# Interface substitutions in an antibody Fv against an NADH:ubiquinone oxidoreductase subunit domain

## The starting interface

The target was a Bacteroidota protein containing an NADH:ubiquinone oxidoreductase 30 kDa subunit domain. All structures and effects described here were computed, and none was measured.

Target sequence: MNRIETSIDKVKDDIRNFYKPDLYHFVVINAVDLGEKIEVQWFFCEYANPSNIIAFCVQINPDEEIPSIRDIVESSWVAEAELVDLMNIKIQNTAKGFVLEPDFESGPLRKKK

Starting Fv: VH: EVQLQESGPSLVKPSQTLSLTCSVTGDNITDNLWSWIRKFPGNKLEYMGYIENGGNTDYHPSLKSRISITRDTSKNQYYLQLNSVTTEDTATYYCASLPKGVWGAGTTVTVSS VL: DIVLTQSPATLSVTPGDSVSLSCRASQSIGYKLHWYQQKSHESPRLLIKYIKLLKSGIPSRFSGSGSGTDFTLSINSVETEDFGMYFCQQRIFGFLTFGGGTKLEIK

Backbone model:
């Protein structure tokens, strides 16, 4: 797996310059709660070799708003909506309530028991 | 209450196109993420792809060259087309909304000459 | 290409026993691990989403745990209605995969 460490201000441009829809499959957006920071990870793989994983990684403060990549990868909004609901992460133009039922609290995976 | 019902042929010949319909009640087809999943003989489940609110699709990389998922919002239906089928495509096909955890009853399709 | 390996393939128990079903991912999948139950002639039923979030209406005797590559579905005091197939499922966008299943059966 190729980790690419980047910053919140650069990550969208890095992904835009990298992404070629005929060559790369957008896999998932993940978030890891590091305590004081959260690491957001954008995963891609090659269609020709799906075991070759490329990950763009950014560490953020919990209140920071991250960019949406849906103008680059249109279907990524699903993964973004998941992240907002489950980890209470702020993503540009992404509302809560897609994957969680109304009776769940916000960010249920952020601070594990 | 959201309900899904698969319909289509139970027998398809090799090299032909498999076409299935999912009829949705209890939700608007433009307000969710709608998937196709299949279960092979031997109980292995395989996710095939989805169509979402804006009509954007995403497909499993192994199927991308021969799958199409479409919808008709006036009928509240979405569709699967799988081109160039082989006997390995014999399976029970389910439509589902995975974020909501709701599945259809499934329809068994046999690919045989 | 993520493989979910479930163990054991079959688990024979008496009602009232407490059991644990294992799901191991071939690489880290984070929190996107879900558990389904499928009884004969029924469609899959979602039990637990995102490792540990119990679906509304599922009995509290079901629980989930784990992280990274190792995940567990636990049933505290198995009831007769709990026998059937159990699948773990990971959701990586476009690479959604299911485990091979564990059959929970009466001893």
């Amino acid at each position: 797996m190729n980790r690419i460490e980047t910053s919140i201000d650069k990550v969208k441009d890095d992904i835009r310059n990298f992404y070629k829809p005929d060559l790369y499959h957008f896999v998932v957006i993940n978030a890891v709660d590091l305590g004081e920071k959260i690491e957001v990870q954008w995963f891609f793989c090659e269609y020709a070799n799906p075991s070759n994983i490329i990950a763009f990684c950014v560490q953020i403060n919990p209140d920071e708003e991250i960019p949406s990549i849906r103008d680059i990868v249109e279907s990524s909004w699903v993964a973004e909506a998941e992240l907002v609901d489950l980890m209470n992460i702020k993503i540009q133009n992404t509302a809560k309530g897609f994957v969680l039922e109304p009776d769940f609290e916000s960010g249920p995976l952020r601070k594990k028991k | 209450e959201v309900q899904l019902q698969e319909s289509g042929p139970s027998l398809v010949k090799p090299s032909q196109t498999l076409s299935l319909t999912c009829s949705v009640t209890g939700d608007n087809i433009t307000d969710n993420l709608w998937s196709w999943i299949r279960k092979f003989p031997g109980n292995k489940l395989e996710y095939m792809g989805y169509i979402e609110n804006g009509g954007n699709t995403d497909y499993h990389p192994s199927l991308k060259s021969r799958i199409s998922i479409t919808r008709d919002t006036s009928k509240n239906q979405y569709y699967l087309q799988l081109n160039s089928v082989t006997t390995e495509d014999t399976a029970t096909y389910y439509c589902a909304s995975l974020p909501k955890g709701v599945w259809g009853a499934g329809t068994t399709v046999t690919v045989s000459s | 290409d993520i493989v979910l390996t479930q163990s054991p393939a079959t688990l024979s128990v008496t009602p009232g026993d407490s059991v644990s079903l294992s799901c191991r991912a071939s690489q880290s999948i984070g929190y996107k691990l879900h558990w389904y139950q499928q009884k004969s002639h029924e469609s899959p039923r979602l039990l637990i989403k995102y490792i540990k979030l119990l679906k509304s209406g599922i009995p509290s005797r079901f629980s989930g745990s784990g992280s990274g590559t190792d995940f567990t579905l636990s049933i505290n005091s198995v009831e007769t209605e709990d026998f059937g197939m159990y699948f773990c499922q990971q959701r990586i966008f476009g690479f959604l995969t299911f485990g091979g299943g564990t059959k929970l059966e009466i001893k």

Binder residues carry the prefix H: (heavy chain) or L: (light chain), and target residues carry none. Numbering is sequential along each chain.

The light chain supplied most of the starting interface. L:K32 and L:R91 formed salt bridges with the helical residue E82, to which L:Y50 was hydrogen-bonded. L:Y31 and L:L53 covered hydrophobic surface around L86 and L109, while CDR-L3 lay along the strand running from H25 to V28. The heavy chain met W77, V78 and F98. Each mutant was compared with the parent sequence, meaning the best design at that point.

## Light-chain aromatics and the periphery

On this prediction, combining H:N32A, L:Y31F, L:S56K and L:F95R would make binding no different. L:F31 kept L86 and L109 but lost M87, and L:R95 gave up the phenylalanine's packing against H25, C45 and P50. H:A32 and L:K56 only grazed the target, the lysine near the acidic E101 and D103. Small gains and losses may have cancelled, and the parent sequence was retained.

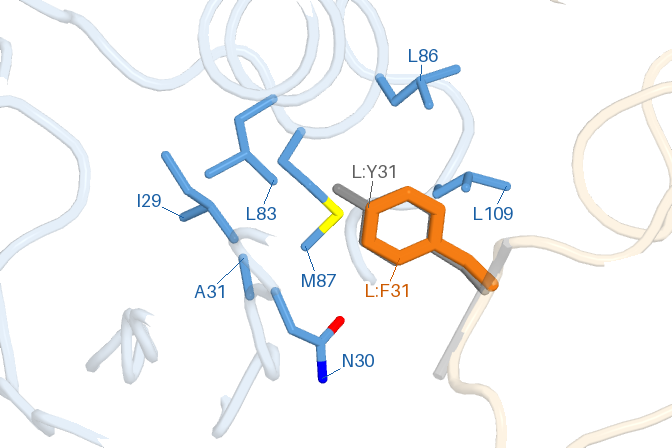
L:Y31F near target I29, N30, L86, M87 and L109, with the old side chain gray, the new one orange and target residues blue. Dashes in these pictures mark polar contacts in a single prediction; the text counts only contacts that most of the models share.

The L:Y50N/L:F95K mutant behaved as a compromised binder in the model and was set aside. It could not be placed reliably on the target, so its contacts were unknown. In the parent sequence, L:Y50 of CDR-L2 both bonded to E82 and packed against L86, V99 and L109. Asparagine is probably too short to do both, although the loss of L:F95 may have contributed.

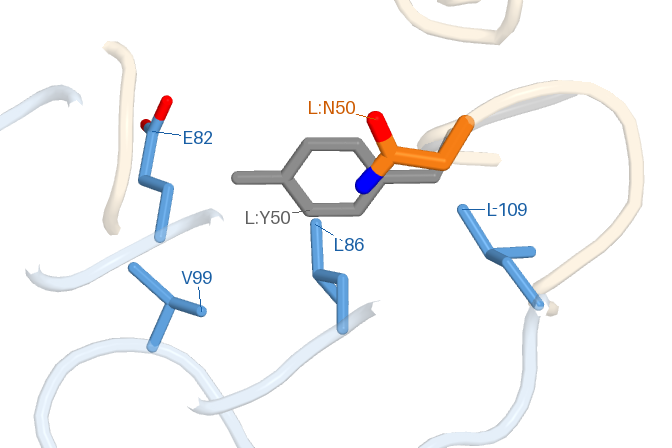
L:Y50N with target E82, L86, V99 and L109.

For the L:Y50Q/L:F95T mutant, predicted binding also deteriorated, again without a dependable pose. Glutamine reaches further than asparagine but likewise offers no ring to the hydrophobic residues beside E82. The two substitutions could not be separated, and neither was kept.

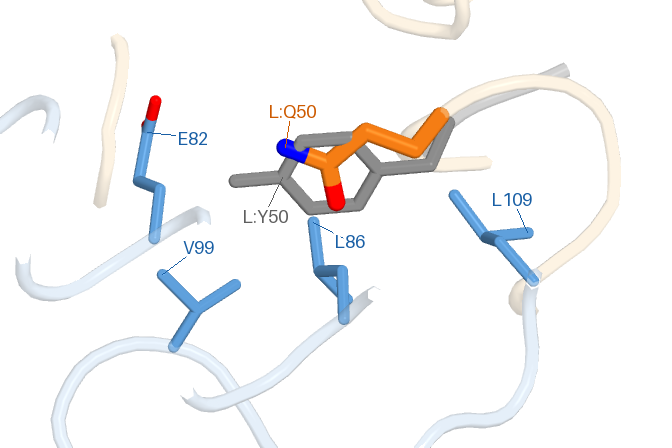
L:Y50Q with target E82, L86, V99 and L109.

## CDR-H3 and CDR-L1

With H:P99L and L:G30L, the binder was predicted to hold the target far more firmly. In CDR-H3, the proline had packed against F98, whereas leucine also reached V78. In CDR-L1, the glycine had made no lasting contact, whereas leucine lay against V28 and N30.

Both substitutions plausibly buried additional surface. Elsewhere, H:N56 gained a hydrogen bond to E74, H:E52 moved close to that same negative charge, and L:F93 and L:F95 lost V78 and P50, respectively. This double mutant became the parent sequence.

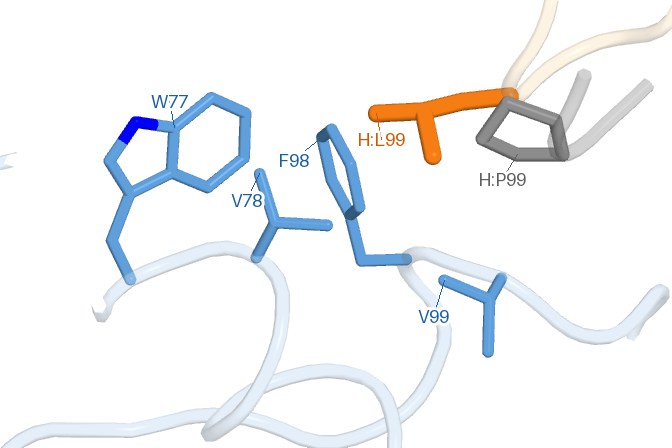
H:P99L with target W77, V78, F98 and V99.

## The region around E82 and V27

The combination of H:N56S, L:K32R, L:R91S and L:F93S was predicted to leave binding about the same and was not adopted. H:S56 preserved the hydrogen bond to E74. L:R32 kept the lysine's salt bridge to E82 and its packing on V28, and added a hydrogen bond to the V27 backbone. However, L:S91 lost the arginine's salt bridge to E82, and L:S93 lost packing on S75 while still bonding to H25 through its backbone. These changes may have offset one another.

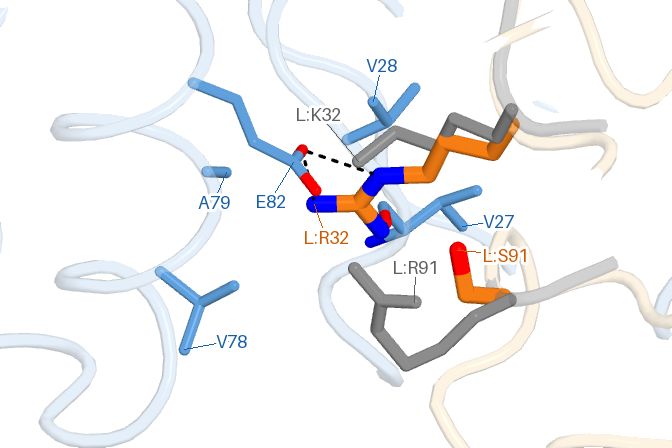
L:K32R and L:R91S with target V27, V28, V78, A79 and E82.

Alone, L:K32R behaved as an improved binder in the model and was carried forward. The arginine again bonded to the V27 backbone while retaining E82 and V28, and L:Y31 now packed against E82. A guanidinium group spreads its hydrogen-bond donors more widely than a lysine amine, which probably let it engage helix and strand together. By inference, the other substitutions in the previous mutant had carried a net cost.

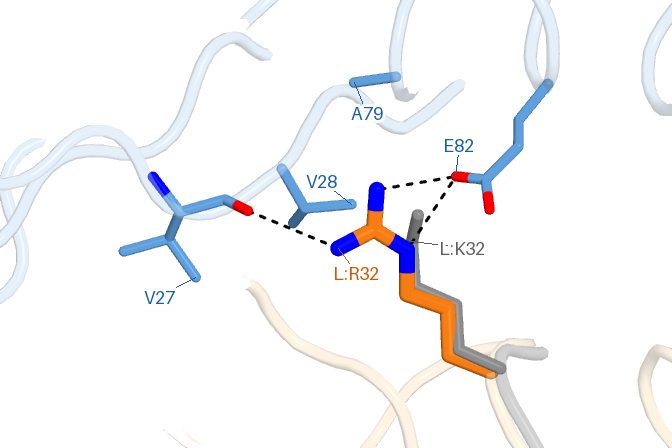
L:K32R with target V27, V28, A79 and E82.

## CDR-H2 at W77

For H:N53P, binding to the target probably deteriorated, and the asparagine was kept. Both residues packed against W77, so the contacts did not explain the result. Proline's restricted backbone and missing amide hydrogen may have suited this loop poorly.

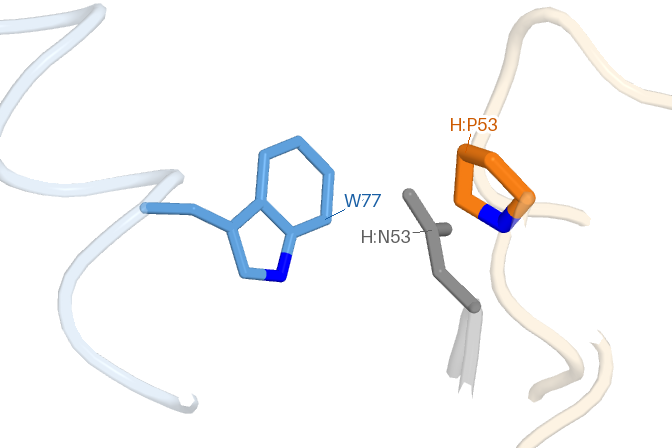
H:N53P with target W77.

## The light-chain loops around L86

With L:Y31M, the modelled binder held the target less firmly, so the substitution was dropped. In the parent sequence, the tyrosine bonded to the I29 backbone and packed against E82, L86, M87 and L109. Methionine retained only M87 and L109. L:R32 shifted its hydrogen bonding from V27 to I29 and N30, and L:L30 reached F43, but these adjustments apparently did not replace a broad ring with a polar tip.

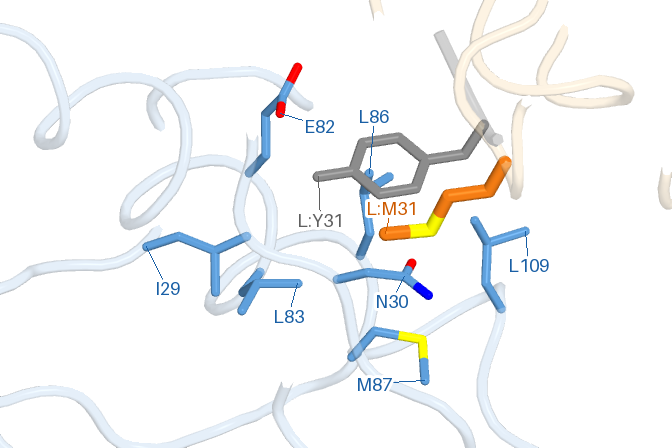
L:Y31M with target I29, N30, E82, L86, M87 and L109.

On this prediction, L:R32Y, L:Y50L, L:L54E and L:F93Y together would make binding far weaker. No reliable pose emerged, and the mutant was discarded. It removed both the L:R32 salt bridge and the L:Y50 hydrogen bond to E82, a plausible cause of the decline. It also added an acid at L:54, which had skirted F104, and a hydroxyl at L:93, which had packed on V78. No single substitution could be blamed.

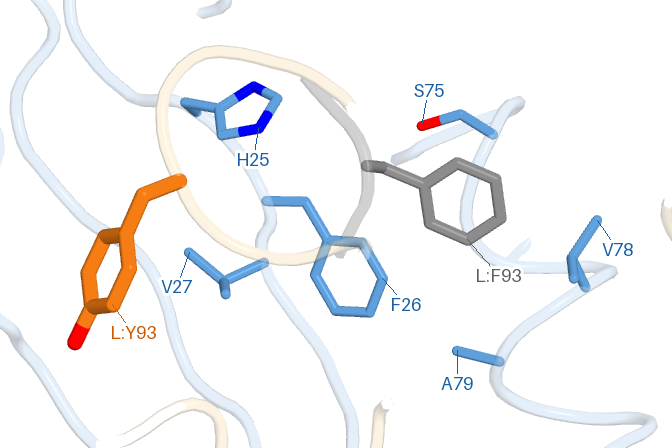
L:F93Y laid onto the parent sequence's pose, with target H25, F26, V27, S75, V78 and A79.

The L:Y50F/L:F95L mutant behaved as a severely compromised binder in the model and was not kept. L:F50 still packed against E82 and L86 but lost V99 and, lacking a hydroxyl, the hydrogen bond to E82. L:L95 lost contact with H25, and L:Y31 disengaged from I29, E82 and M87. A ring alone therefore seemed insufficient at L:50, although L:F95L confounded the comparison.

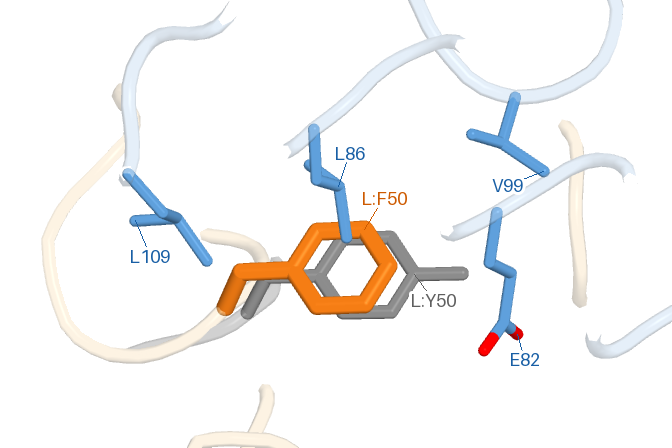
L:Y50F with target E82, L86, V99 and L109.

For L:Y50M with L:K55M, predicted binding deteriorated sharply, and the parent sequence stood. L:M50 packed against L86 and L109 but left E82 and V99, while L:M55 lost only a marginal contact with E101. L:Y31 again withdrew from I29 and E82, and also from L86, despite new hydrogen bonds from L:Y31 to N30 and from L:R32 to I29. Because L:F95 was intact here, the result strengthened the inference that L:Y50 anchored E82 and helped position CDR-L1.

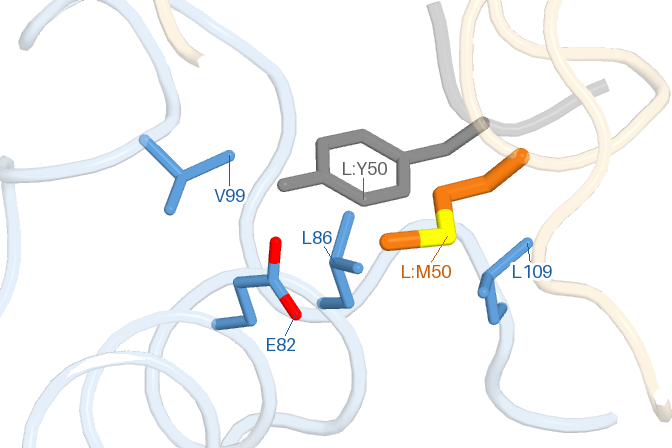
L:Y50M with target E82, L86, V99 and L109.

## CDR-H3 at W77 and V78

With the reversion H:L99P, the binder was expected to hold the target less firmly, so the leucine stayed. It had packed against W77 and V78 in the parent sequence, whereas proline met only F98. H:L33 picked up V78 and H:N56 packed against E74, but L:Y31 lost E82. Since L:L30 remained, this mutant isolated a contribution from H:L99, probably through its reach to the helix.

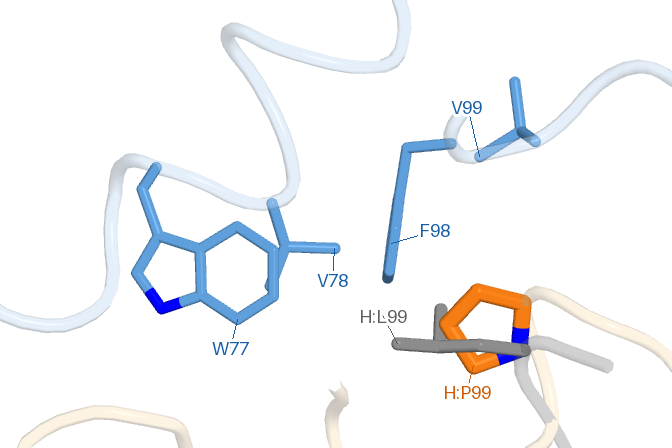
H:L99P with target W77, V78, F98 and V99.

## CDR-L2 and CDR-L3

On this prediction, L:L54R, L:K55N, L:I92F and L:F93S together would make binding stronger, and the mutant became the parent sequence. L:F92 covered V27 and V28 where isoleucine had reached only V27, and L:L30 gained F43. L:S93 gave up the phenylalanine's V78 packing and backbone bond to H25. L:R54, like the leucine before it, only brushed F104, and L:N55 lost the faint contact with E101. Broader coverage of the strand was a plausible source of the gain, but no substitution was tested alone.

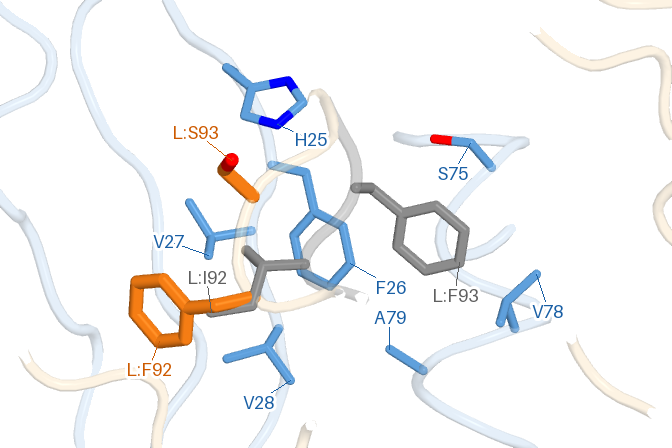
L:I92F and L:F93S with target H25, F26, V27, V28, S75, V78 and A79.

## L:31 near I29 and H:52 near E74

The single mutant L:Y31F behaved as a compromised binder in the model and was not adopted. Phenylalanine kept L86 and L109 but lost V28, M87 and the hydrogen bond to the I29 backbone. L:R32 switched from V27 to I29 and L:L30 lost F43, while H:E52 gained packing on W77 and L:S93 a bond to H25.

As with methionine, the missing hydroxyl seemed to unsettle CDR-L1. The first mutant had carried L:Y31F without a net loss, but alongside other substitutions and in a parent sequence that lacked the I29 bond.

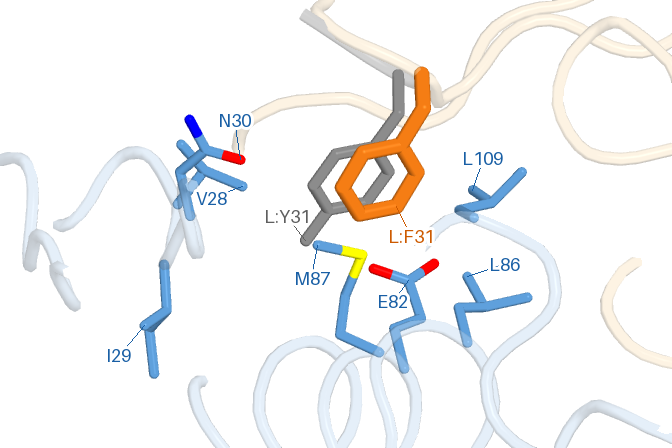
L:Y31F with target V28, I29, N30, E82, L86, M87 and L109.

For H:E52Y with L:Y31F, binding probably deteriorated as well, and neither substitution was kept. H:Y52 removed the negative charge near E74 and packed against S75 and W77, but forfeited the glutamate's hydrogen bond to W77. L:F31 retained M87 this time yet still lost V28 and I29. L:R32 and L:L30 shifted as before, and L:S93 bonded to H25 and V27. H:E52Y did not rescue L:Y31F, and its own effect remained unresolved.

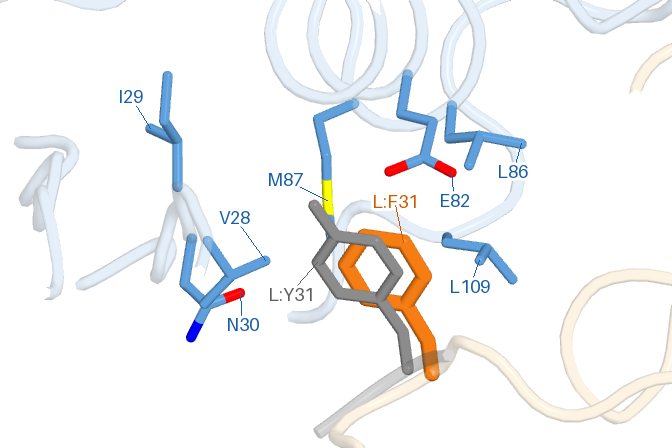
L:Y31F, from the mutant also carrying H:E52Y, with target V28, I29, N30, E82, L86, M87 and L109.

## The resulting design and the target's preferences

The best design carried H:P99L, L:G30L, L:K32R, L:L54R, L:K55N, L:I92F and L:F93S. It had a confidently modelled interface and was predicted to bind far better than the starting Fv.

Final Fv: VH: EVQLQESGPSLVKPSQTLSLTCSVTGDNITDNLWSWIRKFPGNKLEYMGYIENGGNTDYHPSLKSRISITRDTSKNQYYLQLNSVTTEDTATYYCASLLKGVWGAGTTVTVSS VL: DIVLTQSPATLSVTPGDSVSLSCRASQSILYRLHWYQQKSHESPRLLIKYIKLRNSGIPSRFSGSGSGTDFTLSINSVETEDFGMYFCQQRFSGFLTFGGGTKLEIK

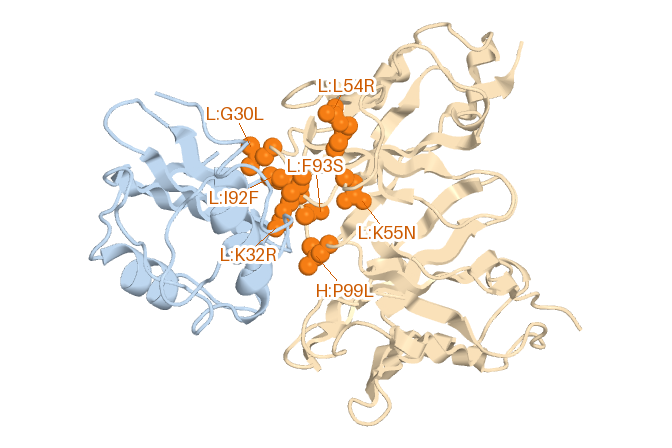
The whole final complex, with the target pale blue, the binder pale orange and side chains that differ from the start as orange spheres.

The predictions favored a polar network on E82 surrounded by hydrophobic packing. That network comprised arginine at L:32, which also reached the V27 backbone, arginine at L:91 and tyrosine at L:50. Tyrosine was also preferred at L:31, where it bonded to the I29 backbone while covering L86, M87 and L109. Around this center, the models favored leucine at H:99 against W77, V78 and F98. Leucine at L:30 and phenylalanine at L:92 covered the target's strands, though both were supported only in combination with other substitutions.

The predictions argued against proline at H:53 or H:99, against phenylalanine or methionine at L:31, and against removing partners of E82. Every mutant that replaced L:Y50 was predicted to bind more weakly, although each also carried another substitution. Overall, the models favored side chains that added nonpolar coverage while preserving the bonds to E82 and the strand backbone.